# Nanobody substitutions against Halobacillus YqfC

The target is the sporulation protein YqfC from Halobacillus.

Target sequence: MSKWQNQLRNWVSQYFDLPADVMLDLPRITTIGSIHAYIENCTGLLHFSDHEIRISHRRGELSIKGKDLRIKMMLKEELLLEGKLLSIDFIDESKGGGD

Starting nanobody, numbered sequentially: DVQLVESGGGLVQAGGSLRVSCAASGRTSGIDNMGWFRQAPGKEREFVAAINWRSGITYYADSVKGRFTISRDSAKNTVYLQMNSLKPEDTAVYYCAARDGDTSFVVVVRSLYHYWGQGTQVTVSS

Computed backbone of the complex, before any changes:
Amino acid sequence: MSKWQNQLRNWVSQYFDLPADVMLDLPRITTIGSIHAYIENCTGLLHFSDHEIRISHRRGELSIKGKDLRIKMMLKEELLLEGKLLSIDFIDESKGGGD
Amino acid sequence: DVQLVESGGGLVQAGGSLRVSCAASGRTSGIDNMGWFRQAPGKEREFVAAINWRSGITYYADSVKGRFTISRDSAKNTVYLQMNSLKPEDTAVYYCAARDGDTSFVVVVRSLYHYWGQGTQVTVSS
Repeated sequence: MSKWQNQLRNWVSQYFDLPADVMLDLPRITTIGSIHAYIENCTGLLHFSDHEIRISHRRGELSIKGKDLRIKMMLKEELLLEGKLLSIDFIDESKGGGD
Repeated sequence: DVQLVESGGGLVQAGGSLRVSCAASGRTSGIDNMGWFRQAPGKEREFVAAINWRSGITYYADSVKGRFTISRDSAKNTVYLQMNSLKPEDTAVYYCAARDGDTSFVVVVRSLYHYWGQGTQVTVSS
């Protein structure tokens, strides 16, 4: 694991000063500019391409769109995404559509 | 190196049930996800179900939710897919897959799976 990945995690912890139990209960995404996204408390990695990544969490999905997207790090419940980030959409999981 | 062997496929009438299993052998200590994908003739291999080996979290494709159940037996390094209320549309070759890693979340993305079985045919007659 690279030094900069450890620094990112340290910055998130120190800067936000959040209780551990809140972090365990909520899906979280933290961006640093439009270049890095740190995703916490995910339950699934549903889709990955160089222009879209979709993540499940307890209440639905996150869709992150961009260019040259890469997964830099896959940890226990965390993902570090790198690339040019263009949008972040929160998607409610619905029971099937028309079927 | 990890080897995956599927078994339990066969012919079943619509509405029936079938259980397929996949035994993992070799260097299995690094596996974090095991799952099932299926491929019908002329179609791409699609996700069916997966379980994270460390957390037990499961995920199912919408087309099989409520009908299929994935489970594990850690002592045997084996994953099962119980398929109930089978439909002709479930006819496919079912492939077991495993991923090397250390996550506690489920991975649905086919390209992130490292080991694959040879598949077992499931045929559902009307």

All structures and binding outcomes here are computed predictions, not measurements.

## Mutant 1: T103S+S104N

In the binder's CDR3, T103 rests against target M74, while S104 lies against target K76 and shares a backbone hydrogen bond with it. The pair is predicted to be neutral and is not kept. N104 preserves both interactions, while the smaller S103 leaves M74 and only grazes L75 and K76.

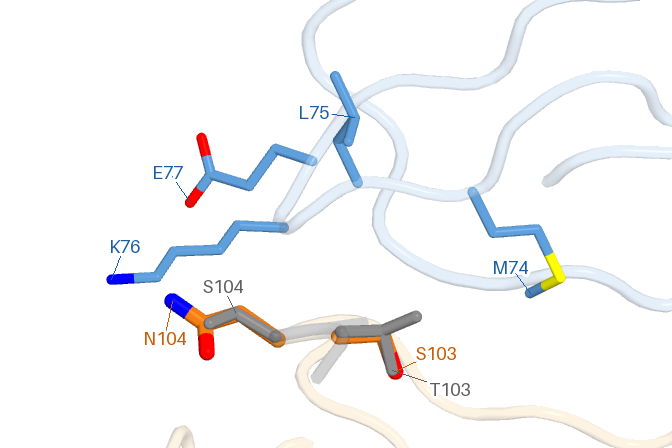
T103S+S104N near target M74 to E77, with old side chains gray, new ones orange and target residues blue. These views use one predicted model apiece and draw its polar contacts as dashes; the text goes by what most predictions agree on, which may be fewer bonds.

## Mutant 2: V109P

V109, in CDR3, contacts target L45, H47 and F48. Proline is predicted to diminish binding. It trades H47 for I71 and M74, and although new hydrogen bonds form elsewhere, binder Y59 loses target L46. The rigid ring may force the loop to sit differently.

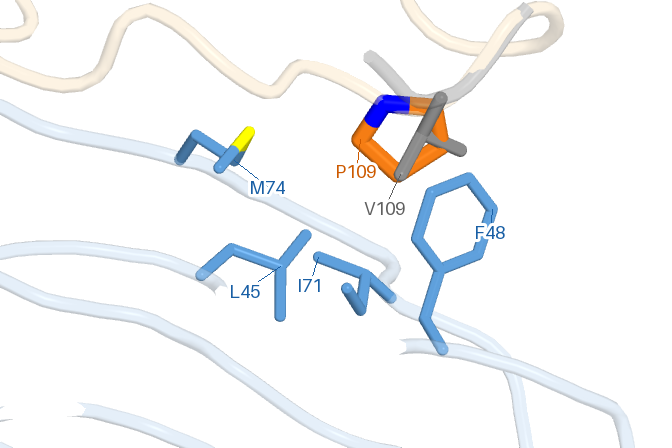
V109P with target L45, F48, I71 and M74, the old binder overlaid on the new pose.

## Mutant 3: Y59I+F105E

Y59, in CDR2, leans on target L46. F105, in CDR3, nestles among target C42, T43, G44, L45, M74, K76, E77 and L79. This mutant is expected to be a much weaker binder, and it cannot be placed reliably. Burying a charge beside E77 is probably costly, though Y59I may contribute.

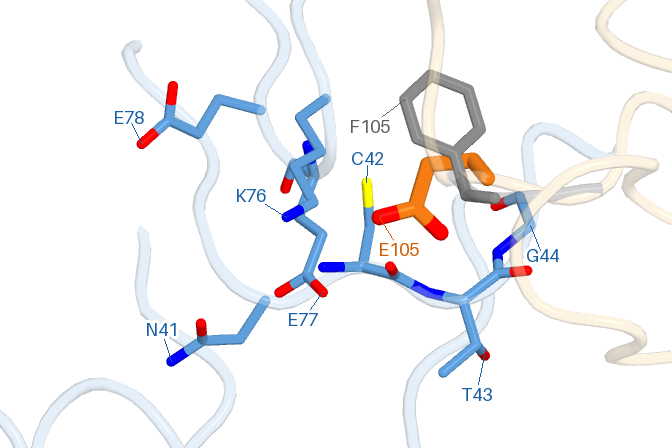
F105E overlaid on the earlier pose, near target C42, T43 and E77.

## Mutant 4: S104N+F105D

S104 pairs with target K76, and F105 fills the neighboring pocket. The combination is predicted to be strongly deleterious, with no dependable pose. Since N104 was tolerated in mutant 1, suspicion falls on the short, charged aspartate.

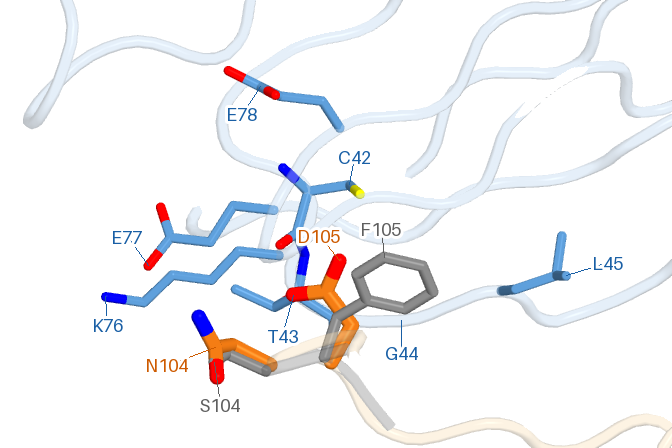
S104N+F105D overlaid on the earlier pose, near target T43, K76 and E77.

## Mutant 5: F105G+L112I

Along with the pocket residue F105, this changes CDR3's L112, which only brushes target L45. It is expected to hurt badly, and the placement becomes uncertain. Glycine would empty the pocket and loosen the loop, a likelier cause than the conservative L112I.

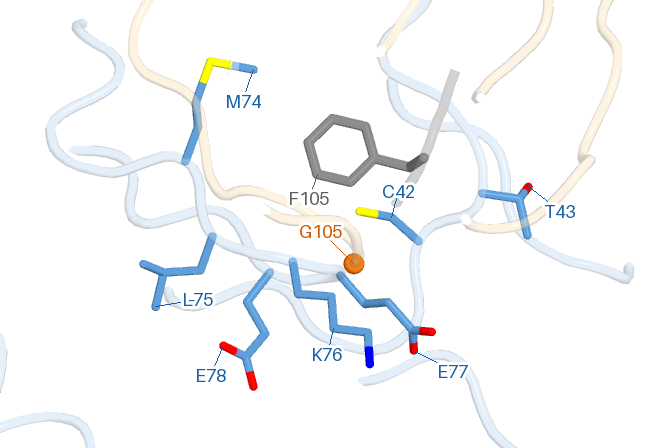
F105G overlaid on the earlier pose, near target C42, T43 and M74.

## Mutant 6: F105L+V106I

Next to F105 in its pocket, binder V106 makes backbone hydrogen bonds with target T43 and L45. Predicted binding is essentially unchanged, so the starting design stays. L105 still reaches C42, T43, G44, E77 and L79, I106 keeps the backbone pairing, and binder T103 gains hydrogen bonds to the L75 and K76 backbone. The pocket apparently does not require an aromatic ring.

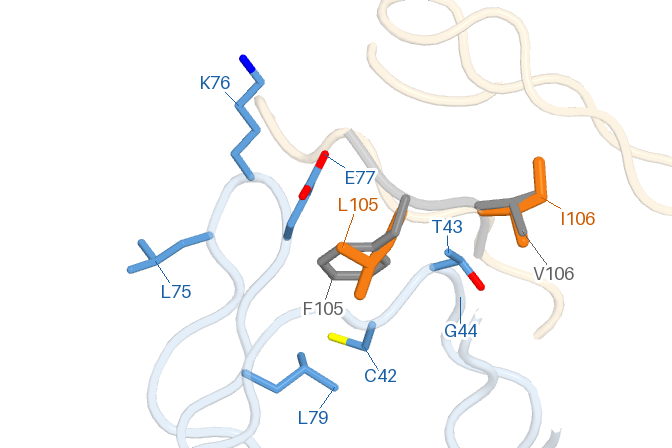
F105L+V106I with target C42, T43, G44 and L79.

## Mutant 7: F105K

Here F105, which touches the target from C42 across to L79, changes alone. Lysine is predicted to diminish binding sharply, leaving no convincing complex. Even with E77 nearby, a positive charge seems to suit this partly hydrophobic pocket no better than a negative one.

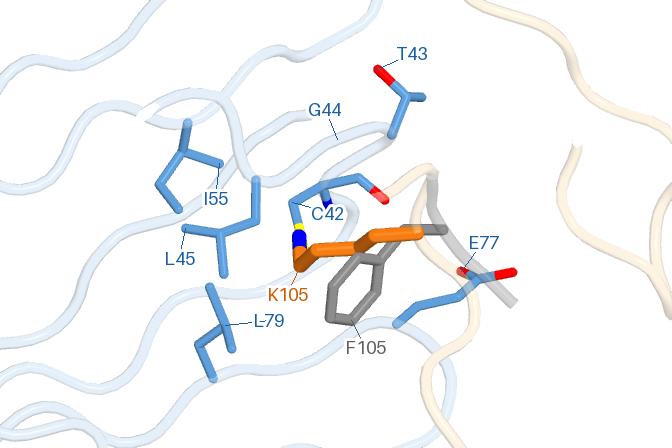
F105K overlaid on the earlier pose, near target C42, L45, E77 and L79.

## Mutant 8: S104N

S104, the backbone partner of target K76, now changes by itself. The substitution is predicted to be beneficial, and this becomes the best design so far. N104 makes the same contacts as serine, so they do not explain the gain.

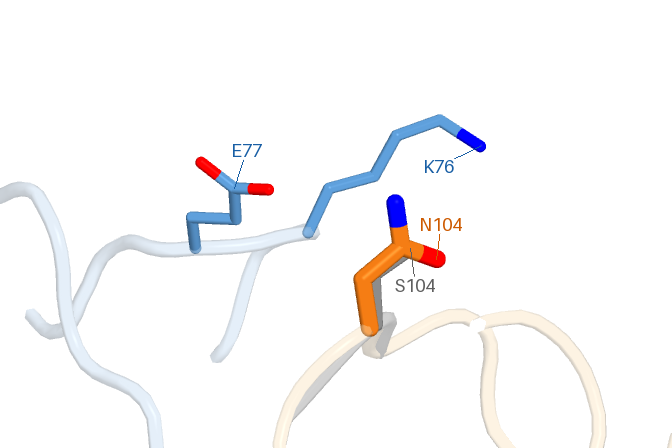
S104N beside target K76 and E77.

## Mutant 9: V107I+L112F

In the current design, the CDR3 residues V107 and L112 both just skim target L45 and M74. The pair is predicted to boost binding and is carried forward. I107 remains peripheral, but F112 settles against L45, F48, I71 and M74, while binder V109 gives up F48. Fuller coverage of this hydrophobic patch is the plausible reason, although neither substitution is tested alone.

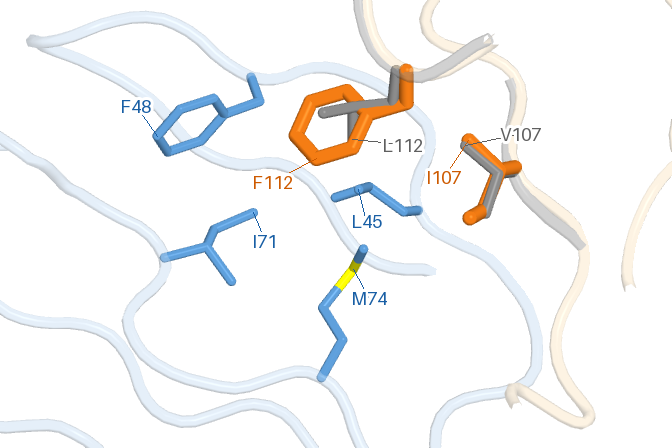
V107I+L112F with target L45, F48, I71 and M74.

## Mutant 10: T103R+N104W

T103 touches target M74, and N104 pairs with target K76. This mutant is a far poorer predicted binder. Both contacts survive, and R103 even hydrogen-bonds to the L75 backbone, but binder D102 loses the salt bridge it makes with K76 in the best design so far. The added bulk and positive charge may disturb that ion pair.

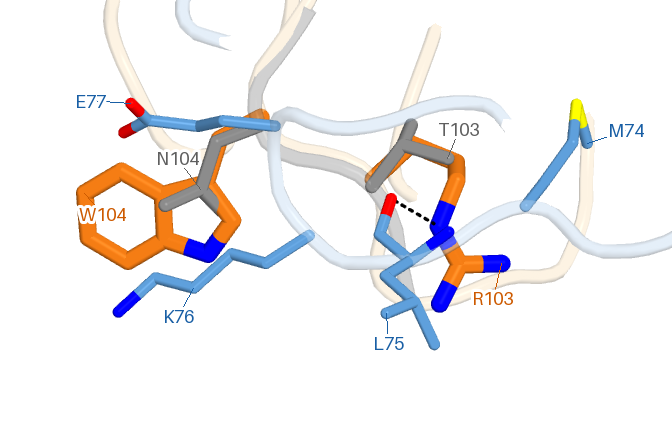
T103R+N104W beside target M74 to E77.

## Mutant 11: D102N+F112N

D102, in CDR3, forms the salt bridge with target K76, and F112 covers the hydrophobic patch. Replacing both is expected to hurt a great deal. N102 hardly reaches K76, and N112 retains only a glancing contact with M74. A charge pair and a nonpolar contact vanish together, so their costs cannot be separated.

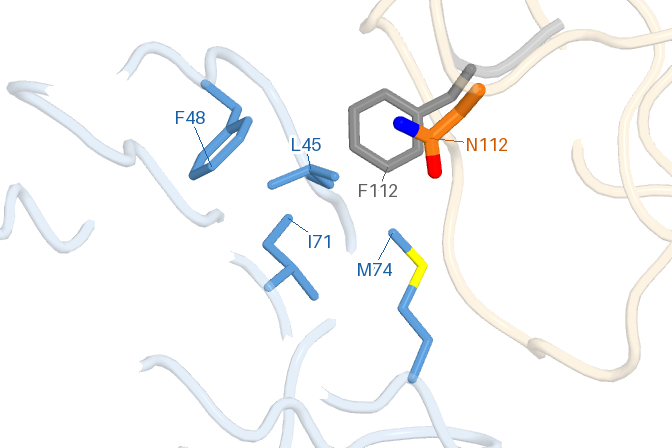
F112N with target L45, F48, I71 and M74.

## Mutant 12: R99L+D102Y

CDR3's R99 now only grazes target M74, while D102 pairs with target K76. The change is predicted to be deleterious. L99 makes no lasting contact, and Y102 merely brushes L75 and K76. Losing the salt bridge is the likely cause, in line with the previous two mutants.

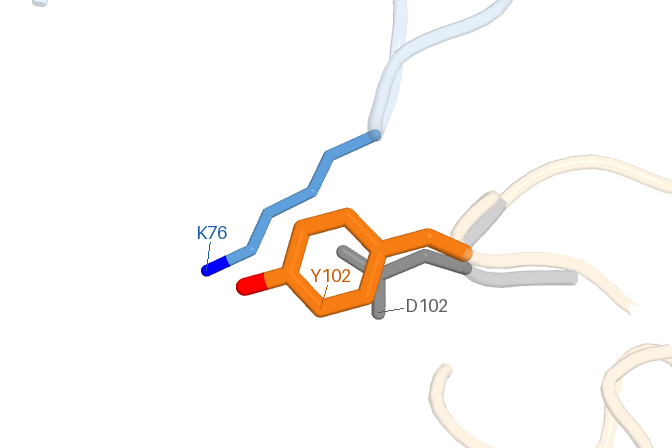
D102Y beside target K76.

## Mutant 13: N104S

N104 lies against target K76, backbone bonded to backbone. Restoring serine is predicted to be neutral, and N104 stays. The contacts are the same, so asparagine's earlier advantage seems modest or dependent on context.

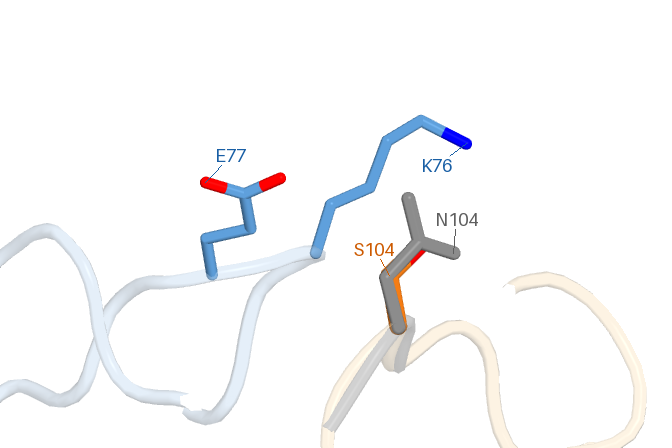
N104S beside target K76 and E77.

## Mutant 14: F105P+F112W

F105 occupies the pocket by target C42, and F112 the patch around target F48. The result is expected to be a much weaker binder, with an unresolved pose. Proline could distort the loop's backbone pairing, and tryptophan could overfill the patch.

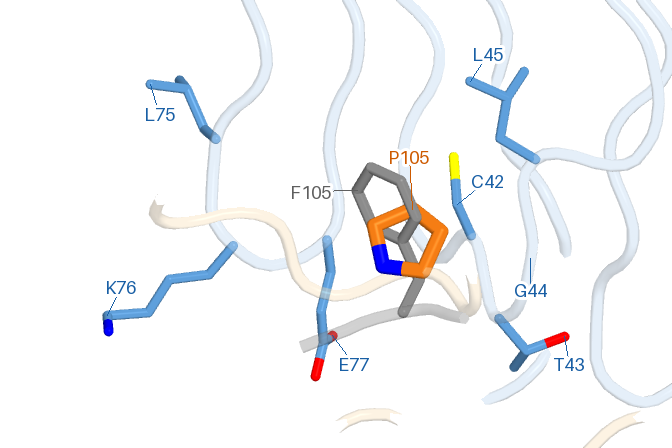
F105P overlaid on the earlier pose, near target C42 to L45 and K76.

## Mutant 15: F105N

F105 spans the pocket from target C42 to M74 and L79. Asparagine is predicted to diminish binding greatly. N105 keeps only the C42, T43 and G44 side, adding a hydrogen bond to the T43 backbone. Binder T103 also gains hydrogen bonds and I107 meets M74, but these apparently cannot replace the lost hydrophobic burial.

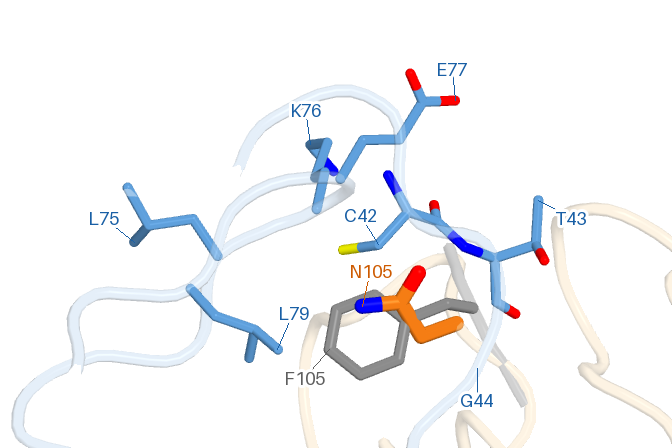
F105N with target C42, T43, G44 and L79.

## Mutant 16: R54G+F105M

R54, in CDR2, holds a positive charge close to target K76, and F105 fills the pocket. The pair is expected to help, and it becomes the best design so far. G54 has no persistent target contact. M105 touches C42, T43, G44, M74 and L79 and makes a backbone hydrogen bond with K76. Binder T103 bonds to the L75 and K76 backbone, and I107 meets L45. Relief of charge repulsion, a flexible nonpolar fit, or both could account for the gain.

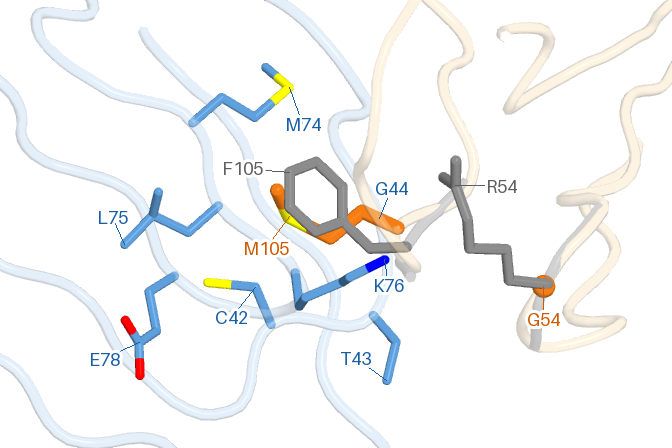
R54G+F105M with target C42, T43, M74 and K76.

## Mutant 17: M105N+V109F

M105 sits in the pocket, and V109 contacts target L45 and H47. This is a far poorer predicted binder, without a trustworthy pose. Asparagine at 105 was already damaging alone, so the effect of F109 cannot be read.

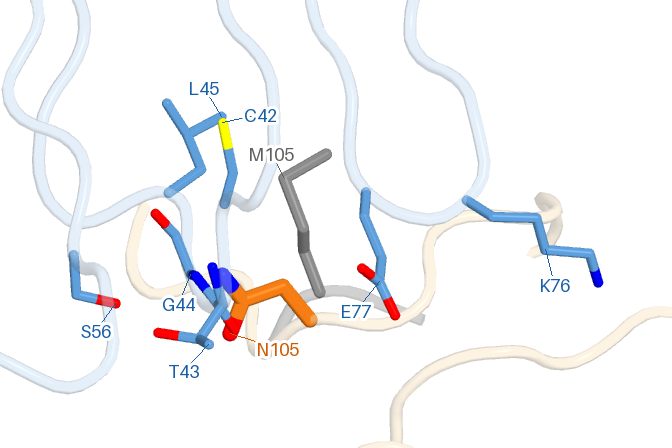
M105N overlaid on the earlier pose, near target C42 to L45.

## Mutant 18: V106S

V106 binds target T43 and L45 through its backbone. Serine is predicted to be severely deleterious, and no clear binding mode emerges. Serine could make the same bonds, so the side chain must matter in another way. Valine and the tolerated isoleucine are both nonpolar and beta-branched, which probably holds this segment in an extended, strand-like shape.

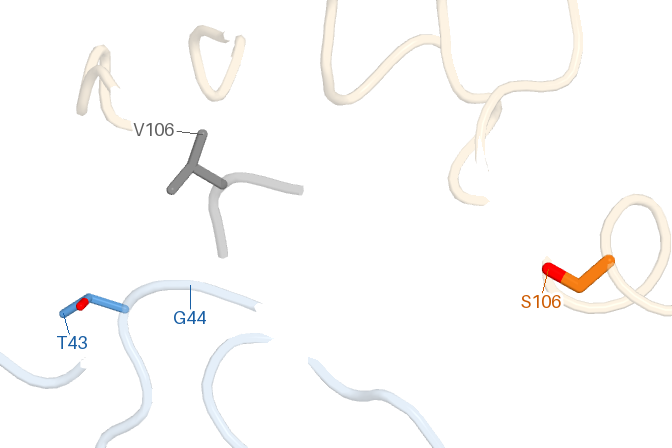
V106S overlaid on the earlier pose, beside target T43 and G44.

## Mutant 19: N104G+M105K

N104 and M105 both bond to the backbone of target K76, with M105 also filling the pocket. The pair is expected to hurt heavily, and the binder's position is again uncertain. Lysine at 105 was harmful alone, and glycine may add unwanted flexibility.

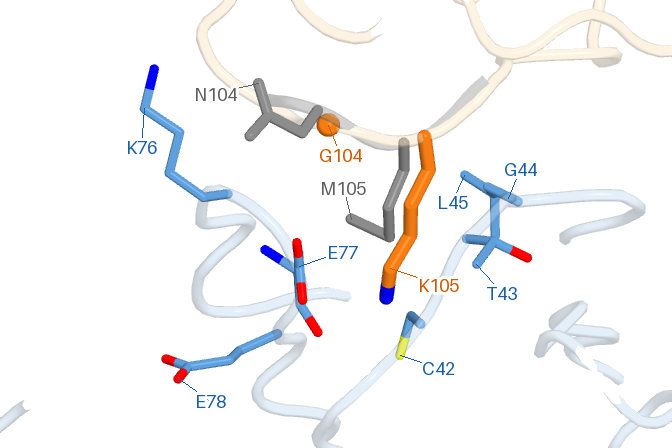
N104G+M105K overlaid on the earlier pose, near target T43, K76 and E77.

## The final design and what YqfC wants

The best design overall is mutant 16, which carries R54G+S104N+F105M+V107I+L112F. It is expected to be a much stronger binder than the start, and its interface is predicted with confidence.

Final sequence: DVQLVESGGGLVQAGGSLRVSCAASGRTSGIDNMGWFRQAPGKEREFVAAINWGSGITYYADSVKGRFTISRDSAKNTVYLQMNSLKPEDTAVYYCAARDGDTNMVIVVRSFYHYWGQGTQVTVSS

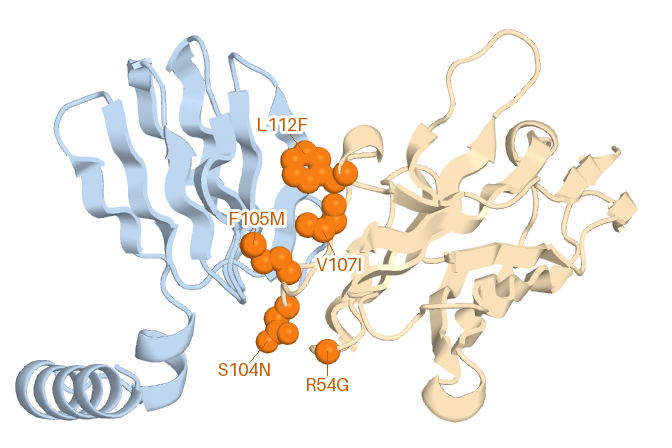
The final complex, target pale blue and binder pale orange, with side chains that differ from the start as orange spheres.

The predictions favor a CDR3 that pairs backbone to backbone with the target, using 106 and 108 against T43 and L45, and 104 and 105 against K76. Position 105 needs a sizeable hydrophobic side chain, such as methionine, phenylalanine or leucine, while 106 appears to need a branched nonpolar one. The target patch of L45, F48, I71 and M74 suits phenylalanine at 112, supported by isoleucine at 107 and valine at 109. Near target K76, the favored designs have aspartate at 102, threonine at 103 and asparagine or serine at 104. In CDR2, I57 and Y59 add contacts with target T43 and L46.

The predictions argue against charged or polar residues, glycine or proline at 105, serine at 106 and proline at 109. Less certainly, because the substitutions came in pairs, they disfavor bulk at 103 and 104, loss of the D102 salt bridge, and positive charge near target K76.